Student: This site on 5-formyltetrahydrofolate cyclo-ligase from Enterocloster mixes charged helices with loops bearing aromatic side chains and exposed backbone. How can a 65-residue minibinder cover the greasy parts while satisfying the polar ones?

Target: MDAREKKSALRREILAQRNRLKPEEKEKMDRQILKRLLDWEPLWTGRPVFLYLSFGSEVNTWPLLEELFRRKIPVAAPRVAGREMDFYRIHGKEELRAGYKGIPEPSADCPKAETGESVILVPGAVFDRRGYRIGYGGGYYDRYLAVHKNVKTLAAAYPFQIVEEVIREEWDRPVERIFTAVEEIVSMEFL

Starting binder: MELPDFSKMSVEELRAAYRASYEKFQEKAQLAEEAGDEDYYSYLSDPDKLIFPSVSWDLAAKLAQ

Predicted starting complex, target first:
Amino acid sequence: MDAREKKSALRREILAQRNRLKPEEKEKMDRQILKRLLDWEPLWTGRPVFLYLSFGSEVNTWPLLEELFRRKIPVAAPRVAGREMDFYRIHGKEELRAGYKGIPEPSADCPKAETGESVILVPGAVFDRRGYRIGYGGGYYDRYLAVHKNVKTLAAAYPFQIVEEVIREEWDRPVERIFTAVEEIVSMEFL
Amino acid sequence: MELPDFSKMSVEELRAAYRASYEKFQEKAQLAEEAGDEDYYSYLSDPDKLIFPSVSWDLAAKLAQ
């Protein structure tokens, strides 16, 4: 089985496991992940936070969104156009609409976010302890991060999404820090 | 289609609506997995793609109060 087939099989296996989380178990782990994220002091220094809007079995990012708003942190959410993705500043629910594949996205009037020194929460299906990930197959975050070097990259994941090794390309960029329900993983690539 | 006004719901009602939406996702996901469909974004119907974000936001907002 070649590398691409191995990655696809692992993605499928881990996503299937995530999709079967019982509501009570997911909610408990989401609260534990949220607590770790809220306790990470660099999140509160005023840097813009680029945050995906979770759905399905993803770690629930909506409580973090609310806390960022309450603390006056600039927040941006992704919008997809074709094969490209960018982040757009949002201030409330009224600025969201159904977008790519029906997923909520910032409305056309939302301004593109400045990327300076920002923090990005990167979605993924599978992660390893060095911060490499397997996404959902569209390559949007890989392309975004290849162009936007001056960002701090975080991930939120359930413990079973952490595997021993993700098959990677030389140019793949690992996330710096992964928050799980039971631990916070700091990539050795960034130490 | 008009979304329910989730801002009128209690925390308990919002939590139940969130769980209901999540369980609908799980049902669709299981069917998609059995069919070999690897497109994660196809695991919600169009109505649920609108309901889930609205419930999720209103629940989070209510819990933050």

Tutor: We can compare each candidate with the incumbent, the best design so far. All structures and binding outcomes here are computed predictions, not assay measurements.

Student: Hypothetically, would K49Y/D58S in the binder's second helix make binding worse or better?

Tutor: Neither, by prediction. K49 packs against target K101 and G102 and hydrogen-bonds to the K101 backbone, whereas tyrosine finds no lasting partner. S58 gives up the salt bridge to target K93, and binder D39 loses its bridge to K101. These links seem dispensable here, and the starting design remains the incumbent.

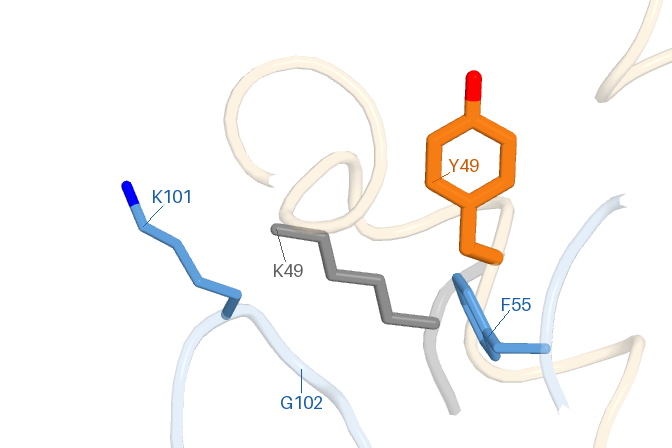
K49Y near target F55, K101 and G102, with the old side chain gray, the new one orange and target residues blue. Here and below, any dashes link polar atoms that lie close in one sampled model; the text goes by what most predictions agree on, which may be fewer bonds.

Student: Is S56G, in that same helix, likely to make the binder stickier?

Tutor: No, likely unchanged. Serine rests against target W62 and glycine hardly reaches it, so that small contact appears to add little. We keep serine.

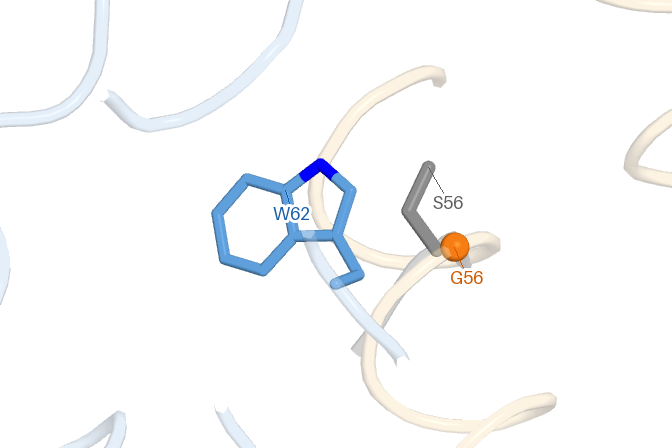
S56G beside target W62.

Student: Does Y40Q, in the loop between the helices, cost us anything?

Tutor: Yes, a great deal of predicted binding. Y40 packs against target F55, E58 and Y136 and hydrogen-bonds to the backbone of F55 and S57. Glutamine only grazes target N19, and binder E33 and E38 lose packing too. A rigid ring with a polar tip plausibly seats this loop as a flexible amide cannot.

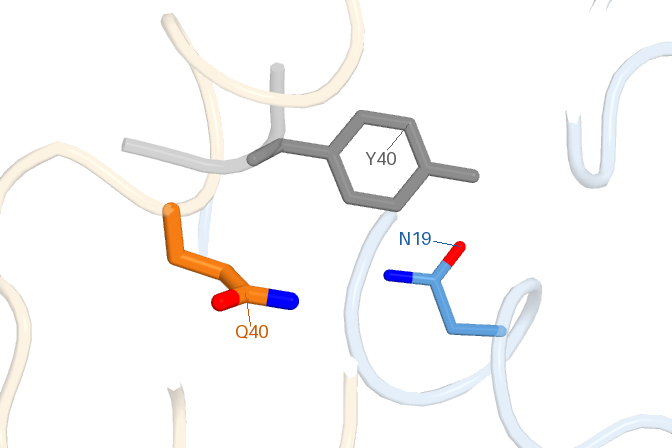
Y40Q near target N19, with the old binder laid onto the new pose.

Student: Is the D39F version, changed just next door, a better binder than the incumbent?

Tutor: No, it is predicted to be poorer. Aspartate pairs with target K101, while phenylalanine merely brushes target N19, and binder E38 loses its salt bridge to target R12. The K101 bridge also vanishes harmlessly with K49Y/D58S, so I suspect the bulky ring disturbs the loop more broadly.

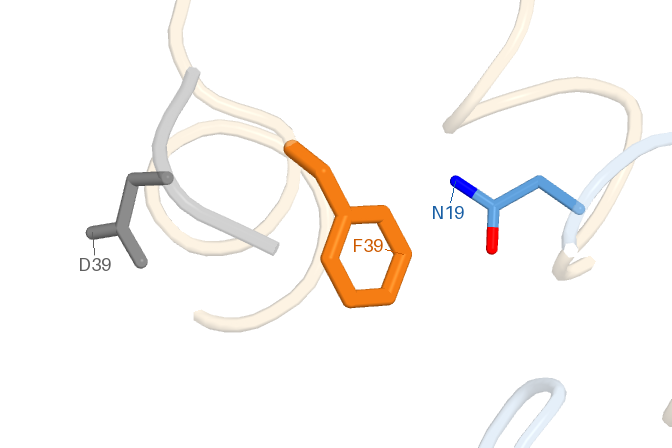
D39F near target N19, with the old binder laid onto the new pose.

Student: Would E23R/S54N, one substitution in each helix, weaken or strengthen binding?

Tutor: Neither, in the model. Binder E23 lies against target P23, and arginine makes no consistent contact. Position 54 only skims target K93 as either serine or asparagine. Both look peripheral, and the incumbent stays.

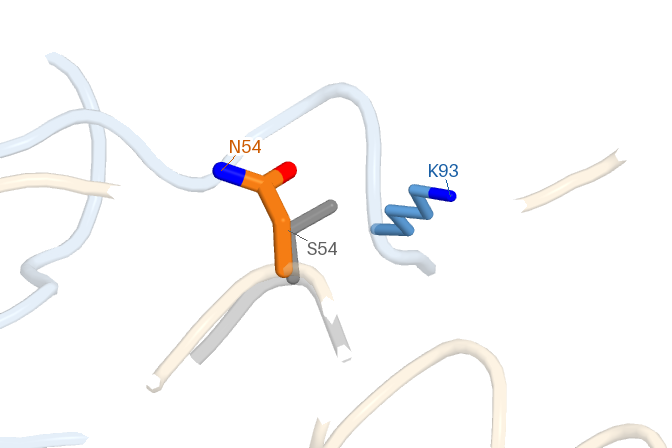
S54N near target K93.

Student: Should F25M/E33Y, in the first helix, make it stickier?

Tutor: No, likely about the same. F25 covers target N19, G56 and S57, of which methionine keeps only G56. E33 trades its hydrogen bond to target N19 and salt bridge to R20 for tyrosine packing on R12 and a backbone hydrogen bond there, while binder E38 loses R12. Gains and losses may cancel, and neither substitution is kept.

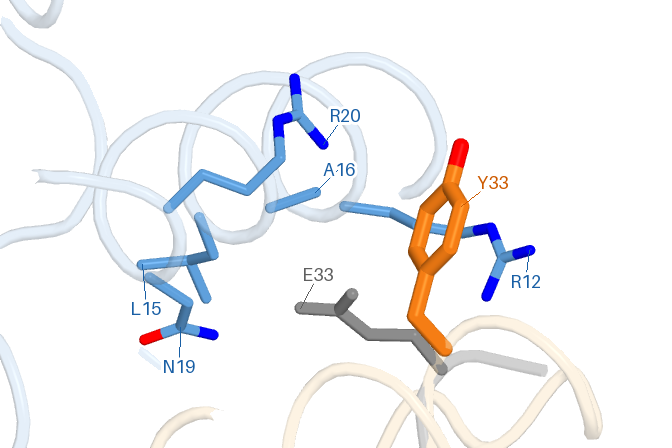
E33Y among target R12, L15, A16, N19 and R20.

Student: Is there a price for P53S, in the second helix?

Tutor: No, it brings a large predicted gain and becomes the incumbent. Proline packs on target W62 and P104, while serine here retains only P104. Elsewhere, binder Y40 gains target L15 and binder F52 gains G56, though binder Y41 loses K101. Proline lacks the backbone NH that a helix uses for hydrogen bonding, so replacing it may let this helix settle better.

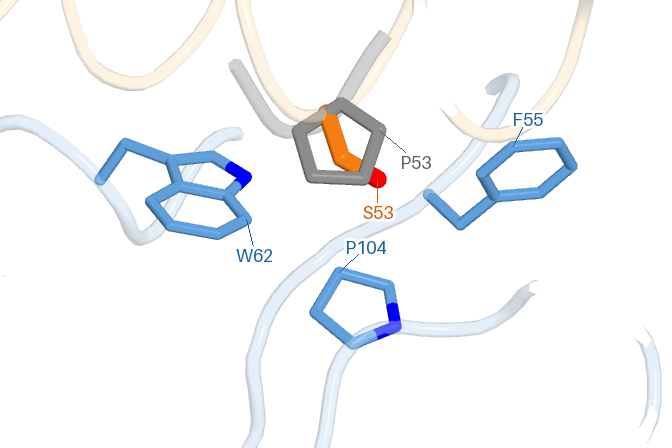
P53S among target F55, W62 and P104.

Student: Does L44P/D58E bind better than this new incumbent?

Tutor: No, it is modelled as far poorer. Loop residue L44 packs on target F55, but proline meets I103 instead, while E58 preserves the bridge to target K93. The pose shifts, pulling binder Y22 off target G56 and S57 and binder F25 off N19. Proline's restricted backbone is the likelier culprit, although the pair is not separated.

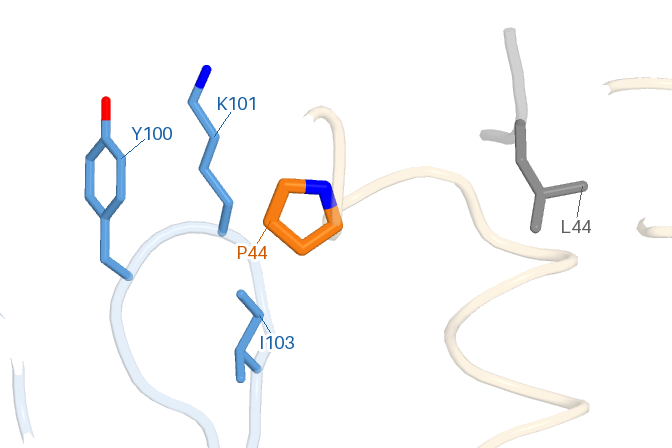
L44P near target Y100, K101 and I103, with the old binder laid onto the new pose.

Student: Suppose we make Q26L/E33W in the first helix. Worse or better?

Tutor: Neither, as predicted. Q26 hydrogen-bonds to the backbone of target N19 and L21, whereas leucine can only pack against N19. W33 gives up the bridge to target R20 but, like tyrosine, packs on R12 and A16 with a backbone hydrogen bond to R12. Packing may offset the lost polar bonds, and the incumbent stands.

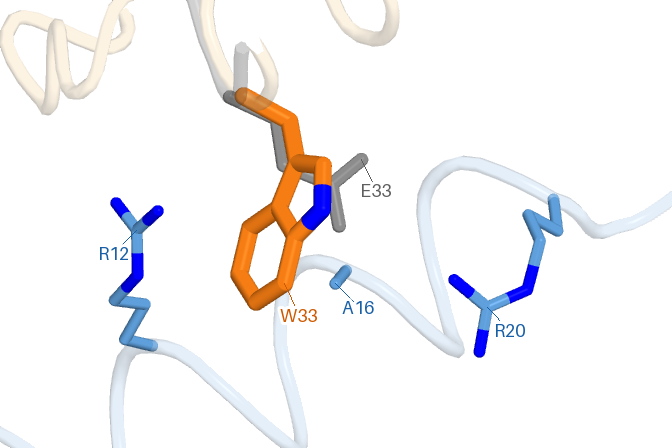
E33W beside target R12, A16 and R20.

Student: Is S53L likely to add stickiness?

Tutor: No, likely unchanged, so serine stays. Leucine keeps target P104 and also reaches F55, to no evident benefit. Since such different side chains fare alike, the earlier gain probably comes from removing proline.

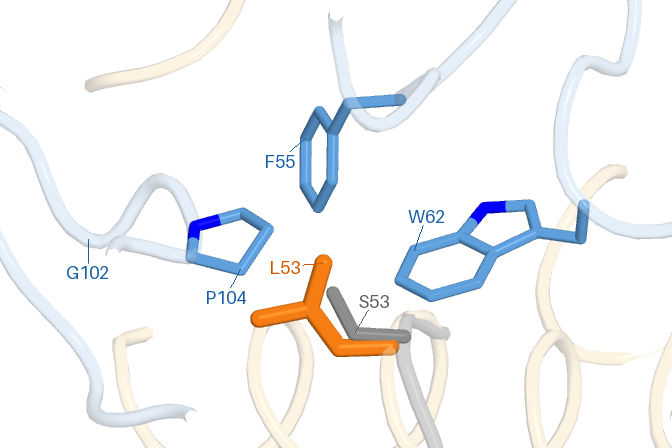
S53L among target F55, W62, G102 and P104.

Student: Do we lose anything with K49D?

Tutor: Yes, predicted binding falls sharply. Lysine lies along target F55, K101 and G102 and bonds to the K101 backbone. Aspartate scarcely reaches them, and binder E38 loses a bridge to target R11. Yet tyrosine also loses contact here without harm, albeit paired with D58S on the starting design. The trouble may therefore be aspartate itself, a short, negative side chain that suits helices poorly and faces backbone carbonyls.

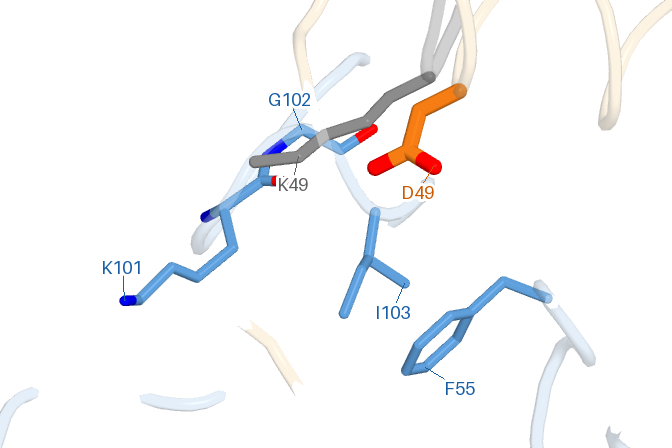
K49D near target F55, K101, G102 and I103.

Student: How about M9Y/P47E, in the N-terminal loop and the second helix: is that a better binder?

Tutor: Yes, it is predicted to be better, and it becomes the incumbent, keeping S53. Neither position touches the target steadily, before or after, but binder L3 now packs on target K93, L96 and P104. The effect seems indirect, perhaps a repositioned N-terminus or relief from another helical proline, and neither substitution can be credited alone.

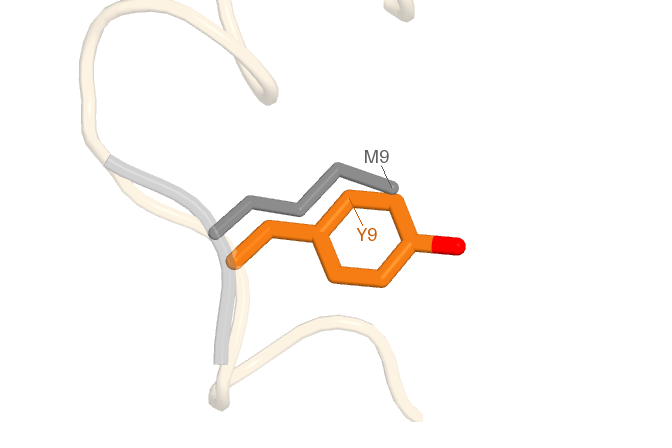
M9Y, with no target residue close enough to be drawn.

Student: Would E33L/A64L leave binding worse or better?

Tutor: Neither, by prediction. L33 keeps target A16 but cannot pair with R20. Near the binder's C-terminus, A64 only skims target E66, while leucine packs on E66 and E67. Greasy contact with acidic residues probably earns little, and the incumbent stays.

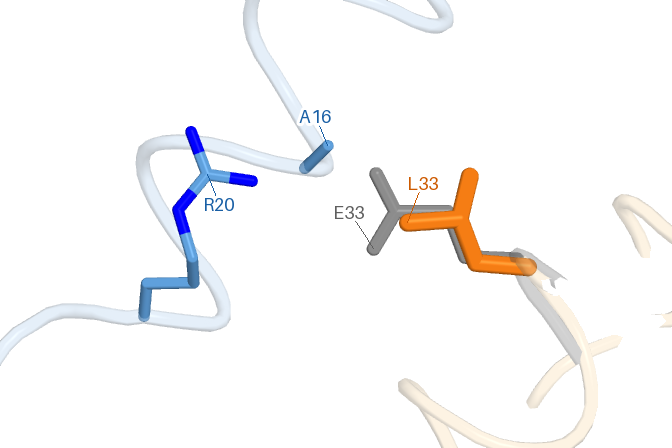
E33L beside target A16 and R20.

Student: Is R19K, in the first helix, likely to be stickier?

Tutor: No, likely the same. Arginine packs on target P23 and forms a salt bridge with E27. Lysine keeps only P23, but binder R15 takes over the bridge, which may compensate. We keep arginine.

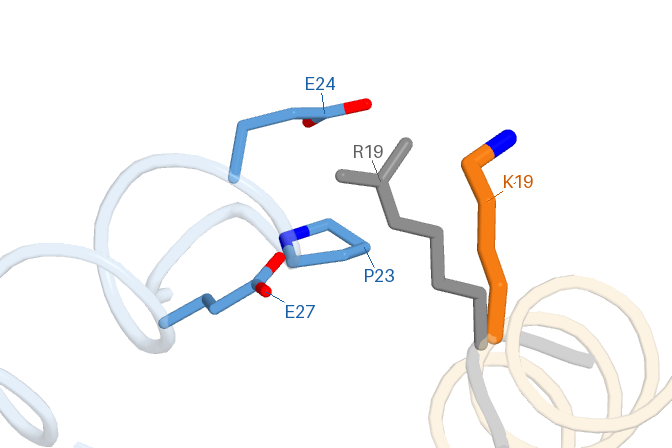
R19K near target P23, E24 and E27.

Student: Does E2D/D46E cost any binding?

Tutor: No cost; predicted binding holds. Near the binder's N-terminus, E2 packs on target R97, and aspartate forms a salt bridge with it. Position 46, in the second helix, barely reaches target G102 with either acid. An exposed ion pair competes with water, which may explain the lack of gain, so neither substitution is kept.

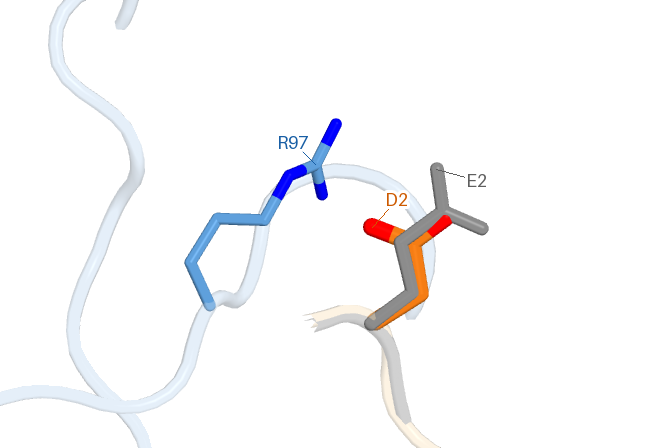
E2D beside target R97.

Student: Which design comes out best overall?

Tutor: The one carrying M9Y/P47E/P53S, predicted to bind far better than the start, with a confidently modelled interface.

Final binder: MELPDFSKYSVEELRAAYRASYEKFQEKAQLAEEAGDEDYYSYLSDEDKLIFSSVSWDLAAKLAQ

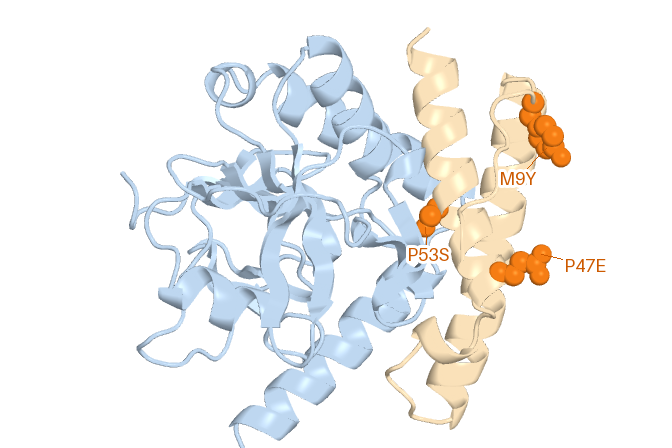
The final complex, with the target pale blue, the binder pale orange and side chains that differ from the start as orange spheres.

Student: So what does this target want from a binder?

Tutor: The predictions favor aromatic and aliphatic cover around target F55, from binder F25, Y41, L44 and F52. They favor tyrosine over glutamine at binder 40, although that ring ends up against target L15. Binder Y22 and Q26 bond to the backbone around target L21, W57 sits among target W62, L65, F69 and L96, and L3 covers target L96 and P104. Of these, only position 40 is varied alone, so the other roles rest mainly on modelled contacts.

They also favor an acidic loop, with binder E38 facing target R11 and R12 and D39 facing K101, lysine at binder 49, and serine or leucine at 53. Binder positions 23, 33, 54, 56 and 58 appear tolerant, and extra contacts at the edges bring no clear predicted gain. Avoid Y40Q, D39F, K49D, proline at 53 and probably proline at 44.